Q: The target is a toll/interleukin-1 receptor domain-containing protein from Pseudonocardiaceae, possibly just one domain of it.

Target sequence: MARVYEYDVFISYHREGTMVPAWVRNHFYPRLSALLNEQLDYEAKVFFDGNVQTGGKWPVMLRDALRRARVLVPVCSPKYFMNEWCLAEWHSMARREEVARVGPQGLIYPVIFNDSKSFPQFAHDRRMHSLKEWNSPYPQFQDSLQYLDFHREVERIAEELVDLVGQAPQWRPDWPLDMPEPGPPGPSHLPRL

Starting minibinder, 63 residues: DDDDIDEQMRRFQRFFDRRFNNEDDDGRSPWTRRFREDILEFFEDRRRERRRRGGDDRRRRRR

Where does the binder sit?

A: Its two helices lie against a patch of target helices and loops that includes Met82, Leu87, His91, Phe122 and Asp178. All structures and changes in binding here come from computation, with no measurement behind them.

Q: Would swapping the starting design for p.Ile39His/p.Arg46Phe improve predicted binding?

A: No, it is a large setback. In the binder's second helix, Ile39 packs against target Leu87, Pro120 and Phe122, and Arg46 against target Met82. The variant has no reliable pose to inspect, but a polar histidine may suit that greasy patch poorly.

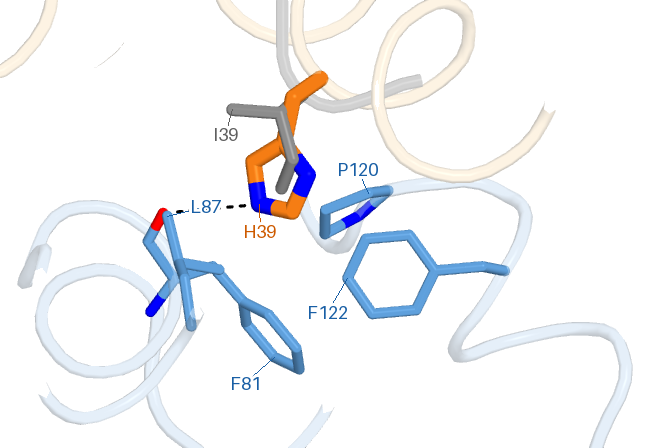
p.Ile39His near target Leu87, Pro120 and Phe122, with the old side chain gray, the new one orange and target residues blue. Throughout, dashed lines are the polar contacts of just the one model drawn; a bond that most other predictions lack is treated as absent in the text.

Q: Does p.Phe16Leu/p.Phe35Gln hurt predicted binding?

A: Yes, badly. Binder Phe16, in the first helix, touches target His91, while Phe35, in the second, nestles among target Leu87, Trp90, His91 and Phe122. The variant cannot be placed confidently. Trading a buried ring for a polar amide is a plausible cause, though the replacements are not separated.

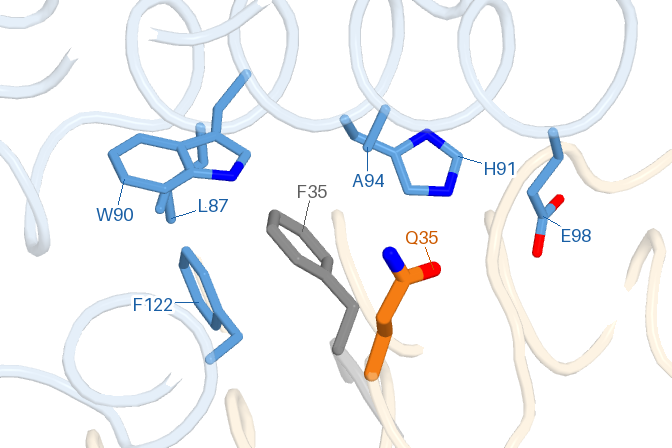
p.Phe35Gln laid onto the earlier design's pose, near target Leu87, Trp90, His91 and Phe122.

Q: Any predicted binding penalty from p.Phe15Ile/p.Phe16Met?

A: Yes, a penalty. Binder Phe15 reaches from the first helix to target Ala88, Asp178, Met179 and Pro180, whereas isoleucine meets only target Glu84. Binder Met16 makes no lasting contact, and the salt bridge from binder Arg19 to target Asp178 disappears. A shorter, branched side chain at 15 probably cannot span the gap.

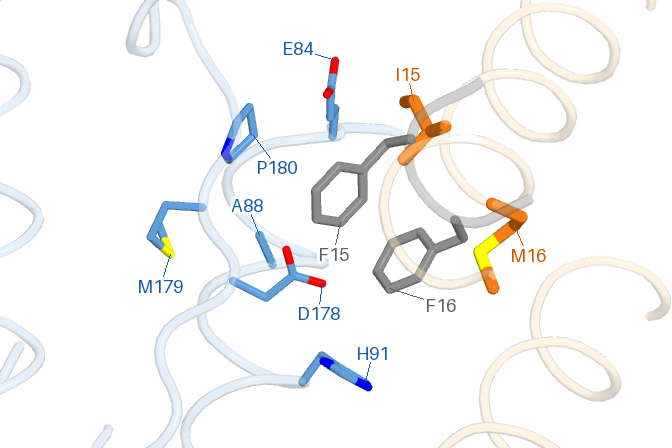
p.Phe15Ile/p.Phe16Met with target Glu84, Ala88, His91, Asp178 and Pro180.

Q: Determine whether predicted binding rises after p.Arg11Tyr/p.Trp31Val.

A: No, it stays about flat. Binder Tyr11, in the first helix, leans on target Glu84 as arginine does. In the second helix, Val31 gives up tryptophan's contacts with target Trp90 and His91, keeps Ala94, and adds packing and a backbone hydrogen bond with Glu98. Gains may offset losses, and the starting design remains the working design.

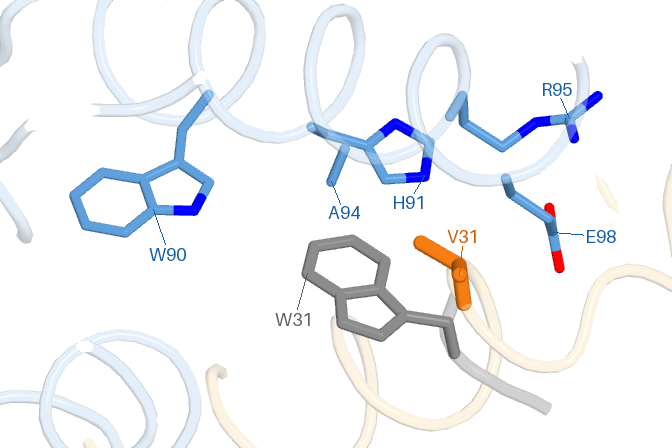
p.Trp31Val with target Trp90, His91, Ala94 and Glu98.

Q: Is p.Phe15Trp/p.Asp45Asn expected to strengthen or weaken the complex?

A: To strengthen it, so both replacements enter the working design. Binder Trp15 keeps target Ala88, Asp178 and Pro180, and trades Met179 for Leu87. Binder Phe20 settles against target His91 and Asp178 as Phe16 leaves His91. Position 45 makes no steady contact either way, so the larger ring is the likelier contributor, although removing a charge could also matter.

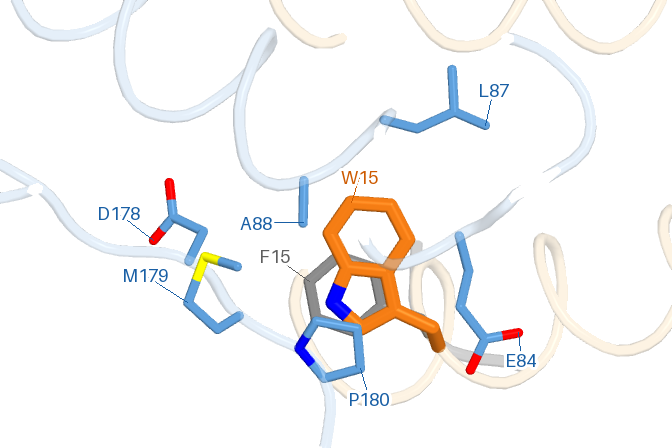
p.Phe15Trp with target Leu87, Ala88, Asp178, Met179 and Pro180.

Q: Would trading the working design for its p.Phe12Leu/p.Arg46Gln variant improve predicted binding?

A: No, it is a setback. Binder Leu12, in the first helix, retains phenylalanine's contact with target Leu87 and adds Glu84. Binder Gln46 hydrogen-bonds to target Ser118 but gives up arginine's packing on Met82. The new bond may not repay the loss of nonpolar contact.

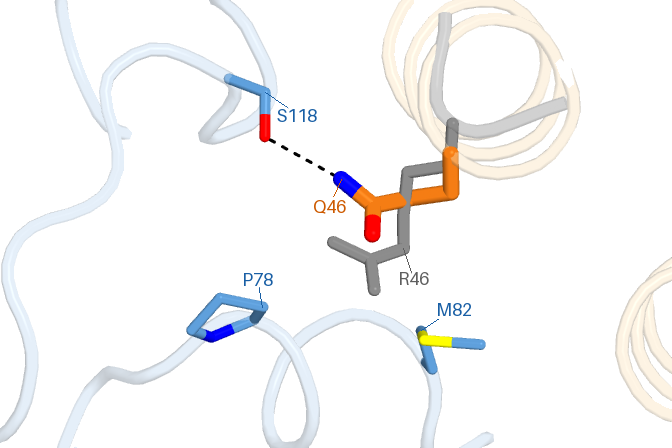
p.Arg46Gln with target Pro78, Met82 and Ser118.

Q: Does p.Phe35Leu/p.Phe43Pro hurt binding in the model?

A: Yes, severely. Binder Phe35 rests on target Leu87, His91 and Phe122, and Phe43 on target Met82. No dependable pose emerges for the variant. Both rings are gone, and proline, lacking a backbone amide hydrogen, probably disrupts the second helix.

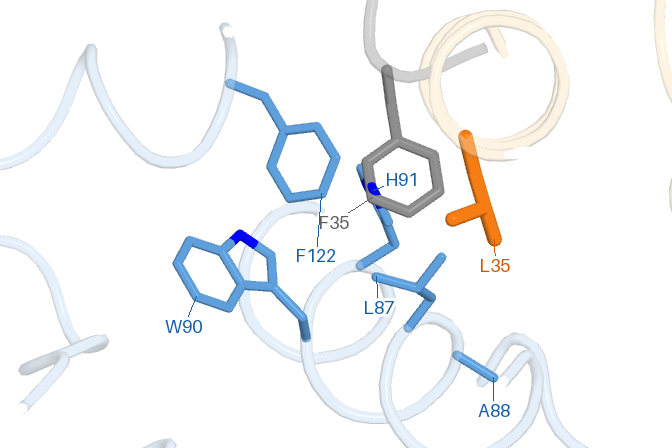
p.Phe35Leu with target Leu87, His91 and Phe122.

Q: Any predicted penalty from p.Gln8Ala/p.Arg46Tyr?

A: None; it's a bonus, and both replacements carry forward. Binder Ala8, in the first helix, touches target Met82 just as glutamine does. Binder Tyr46 keeps Met82 and extends to target Pro78. Aromatic rings pack well against proline and methionine, which may explain the gain, though alanine's preference for helices could contribute.

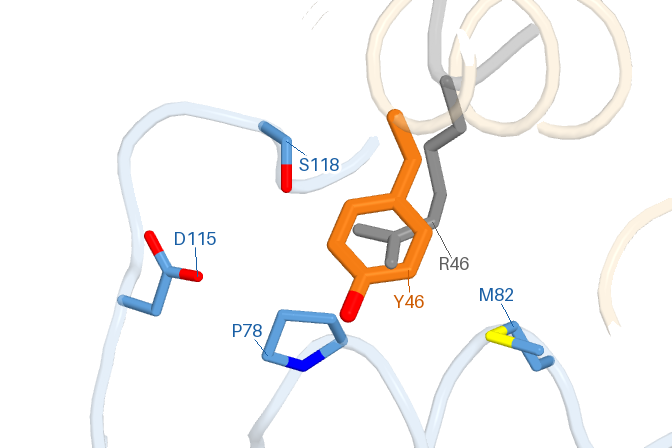
p.Arg46Tyr with target Pro78, Met82 and Ser118.

Q: Does predicted binding rise after p.Arg18Ser/p.Phe35Gly?

A: No, it falls. Binder Arg18, in the first helix, only grazes target Glu181, and serine makes no steady contact. Binder Gly35 loses target Leu87 and His91 and scarcely reaches Phe122. Glycine probably leaves a hollow in the interface and loosens the helix.

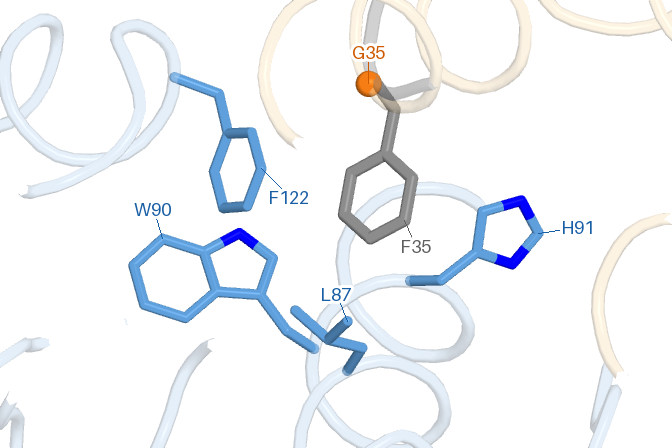
p.Phe35Gly with target Leu87, Trp90, His91 and Phe122.

Q: Does p.Arg18Asn/p.Phe20Lys strengthen or weaken the modelled complex?

A: Neither, so the working design stands. Binder Asn18 loses arginine's faint touch on target Glu181. In the binder's loop, Lys20 merely brushes target Asp178, where phenylalanine packs on both Asp178 and His91. Binder Arg19 also loses its salt bridge, but Trp15 picks up target His91, perhaps compensating.

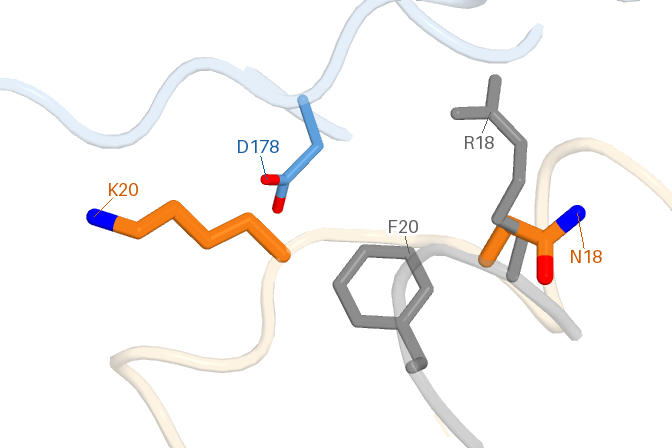
p.Arg18Asn/p.Phe20Lys near target Asp178, with the old binder laid onto the new pose.

Q: Would switching to p.Arg11Trp/p.Phe20Asp improve predicted binding?

A: No, it is a major setback. Binder Trp11 touches target Glu84 and Pro180 but cannot keep arginine's salt bridge to Glu84, and binder Trp15 loses Pro180. Binder Asp20 drops phenylalanine's contacts entirely. Since variants with Tyr11 or Lys20 hold level, crowding by tryptophan or repulsion from target Asp178 seems likelier than a strict need for the original residues.

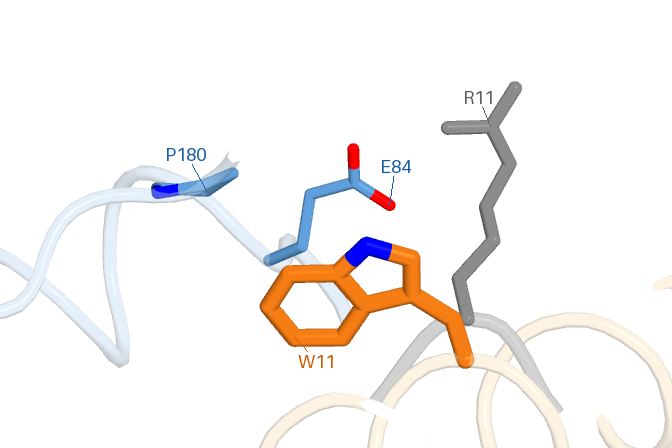
p.Arg11Trp with target Glu84 and Pro180.

Q: Is p.Ile39Leu/p.Phe43Met predicted to hurt binding?

A: Yes, greatly. Binder Leu39 keeps target Leu87 and Phe122 but misses Pro120, and Met43 loses phenylalanine's hold on target Met82. The pose shifts, taking binder Arg11 off target Glu84 and Trp15 off target Ala88. Both replacements stay hydrophobic, so shape appears to matter here.

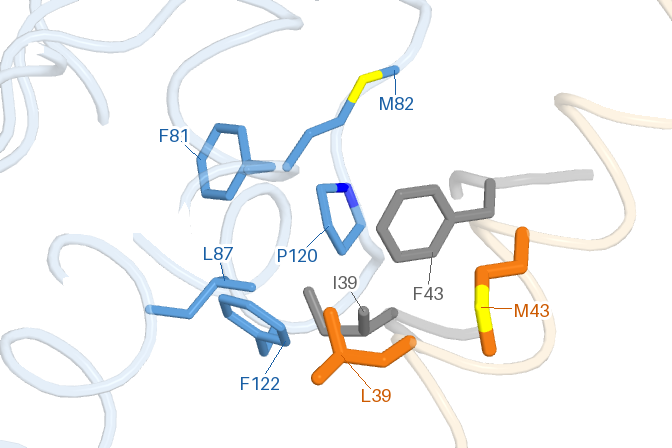
p.Ile39Leu/p.Phe43Met with target Met82, Leu87, Pro120 and Phe122.

Q: Any penalty expected from p.Glu7Arg/p.Asn21Gly?

A: None, and no bonus either, so neither is kept. Binder positions 7, in the first helix, and 21, in the loop, have no steady target contact before or after. That presumably explains why even a charge reversal matters little.

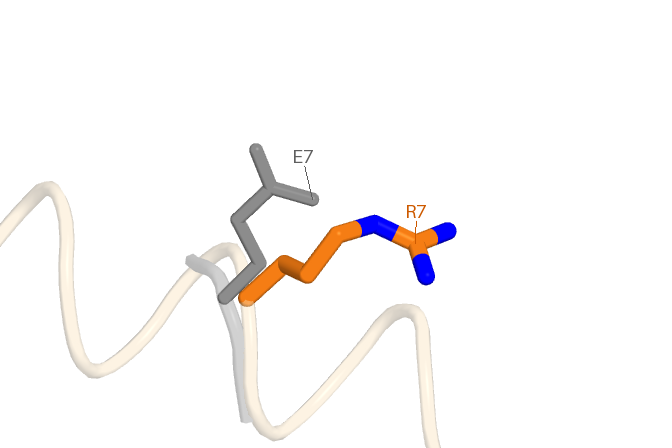
p.Glu7Arg, with no target residue close enough to be drawn.

Q: Determine whether computed binding rises after p.Phe20Tyr/p.Tyr46Phe.

A: No, it falls. Binder Tyr20 keeps target His91 and Asp178 and adds a hydrogen bond to Asp178, while binder Trp15 loses its bond to that residue's backbone. Binder Phe46 covers target Pro78 and Met82 as tyrosine does. Such similar contacts do not clearly explain the decline.

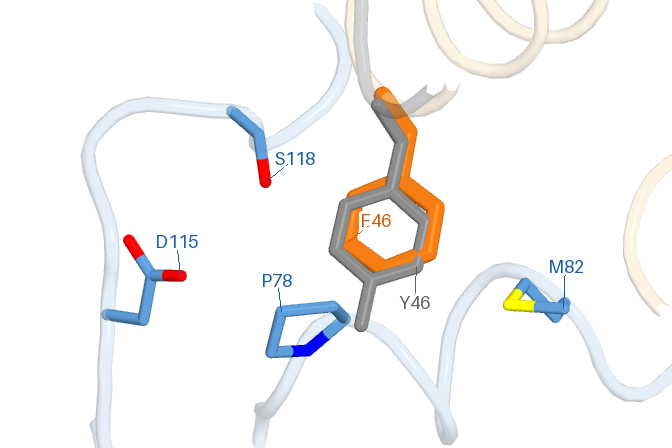
p.Tyr46Phe with target Pro78, Met82, Asp115 and Ser118.

Q: Should p.Arg18Glu/p.Arg53Leu strengthen or weaken the predicted complex?

A: It does neither, and the working design is unchanged. Binder Glu18 loses the glancing contact with target Glu181, and Leu53, in the second helix, loses arginine's salt bridge to target Asp115. Binder Asn45 and Glu49 gain hydrogen bonds to target Ser118. These peripheral arginines appear dispensable.

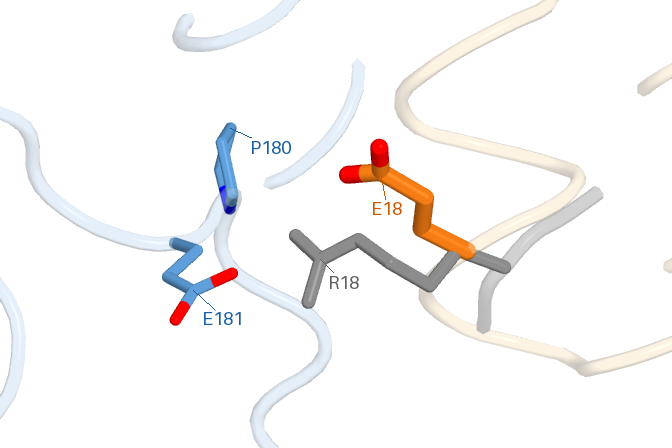
p.Arg18Glu with target Pro180 and Glu181.

Q: Would swapping the working design for its p.Trp31Leu/p.Ile39Ala variant improve predicted binding?

A: Yes, it is an improvement, and both replacements are kept. Binder Trp31 touches target Ala94 and Phe122, whereas leucine lies along target His91, Ala94, Arg95 and Glu98. Binder Ala39 gives up target Leu87 and Pro120 and only skims Phe122, while Asn45 and Glu49 hydrogen-bond to target Ser118. The smaller side chains may let the second helix seat better, though neither can be credited alone.

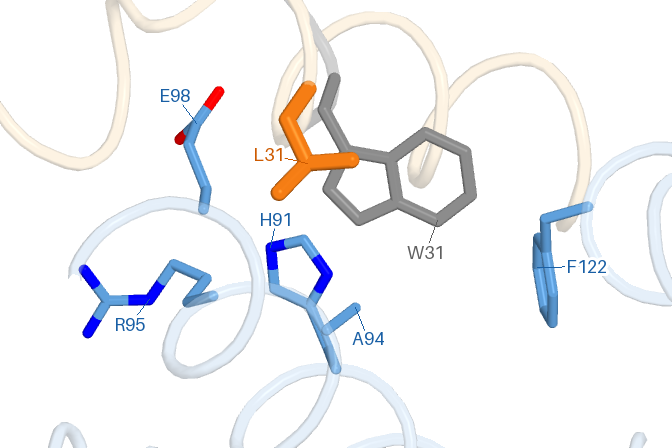
p.Trp31Leu with target His91, Ala94, Arg95, Glu98 and Phe122.

Q: Does p.Asp26Val/p.Ser29Thr hurt modelled binding?

A: No, it is essentially unchanged, and the pair is left out. In the binder's loop, Val26 still packs on target Arg95 but lacks aspartate's salt bridge, and Thr29 loses serine's light touch on target Glu98. Binder Arg11 regains a salt bridge to target Glu84, possibly balancing the loss.

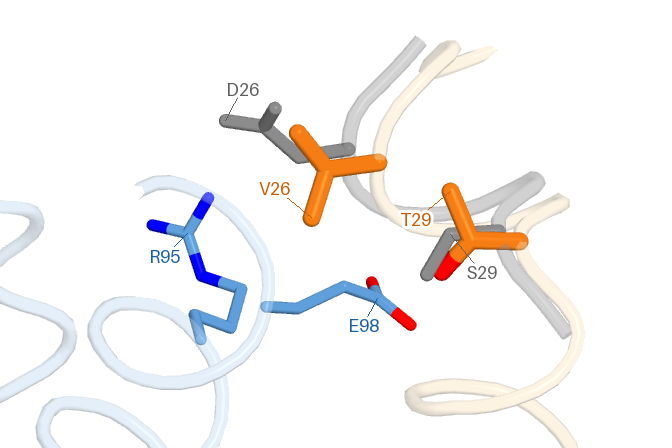
p.Asp26Val/p.Ser29Thr with target Arg95 and Glu98.

Q: Any predicted binding penalty from p.Asp2Glu/p.Asp4Glu?

A: None, and no bonus, so the working design stays. At the start of the binder's first helix, position 2 makes no steady contact either way. Binder Glu4 keeps aspartate's packing on target Met82 and adds a salt bridge to target Lys79. Water competes for charges at an interface's edge, which may be why this brings little.

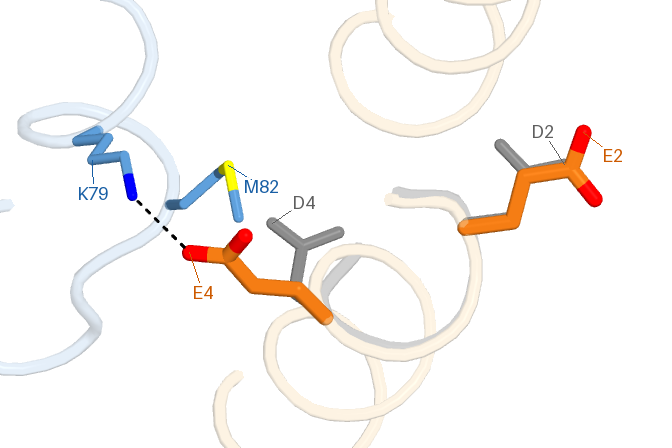
p.Asp2Glu/p.Asp4Glu with target Lys79 and Met82.

Q: Which design is best overall?

A: The one carrying p.Gln8Ala/p.Phe15Trp/p.Trp31Leu/p.Ile39Ala/p.Asp45Asn/p.Arg46Tyr. It is predicted to bind far better than the start, with a confidently modelled interface.

Final sequence: DDDDIDEAMRRFQRWFDRRFNNEDDDGRSPLTRRFREDALEFFENYRRERRRRGGDDRRRRRR

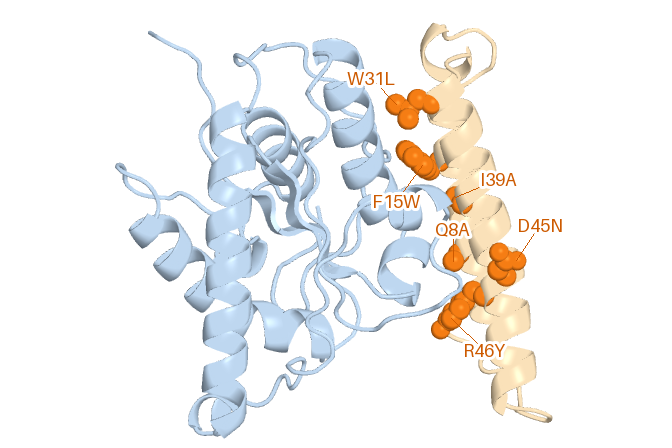
The whole final complex, with the target pale blue, the binder pale orange and side chains that differ from the start as orange spheres.

Q: What does this target want from a binder?

A: The predictions favor an aromatic core, although every step pairs replacements, so individual roles are inferred. Binder Trp15 bridges target Ala88, Asp178 and Pro180. Binder Phe12 and Phe35 cover target Leu87, with Phe35 also meeting His91 and Phe122. Binder Phe43 and Tyr46 rest on target Met82, beside the never-varied Phe42, which spans target Pro78, Phe81 and the loop from Ser118 to Pro120.

Bigger is not always favored, since binder Leu31 along the target's His91 helix does well together with a small Ala39. Polar contacts line the edges, including binder Arg19 with target Asp178 and binder Glu49 with target Ser116 and Ser118, but peripheral salt bridges come and go with little predicted effect.

The predictions argue against removing the binder's rings at 15, 35 or 43, putting proline or glycine in the second helix's binding face, or using histidine or leucine at 39. They also disfavor the pairing of Trp11 with Asp20, which sets an acid near target Asp178.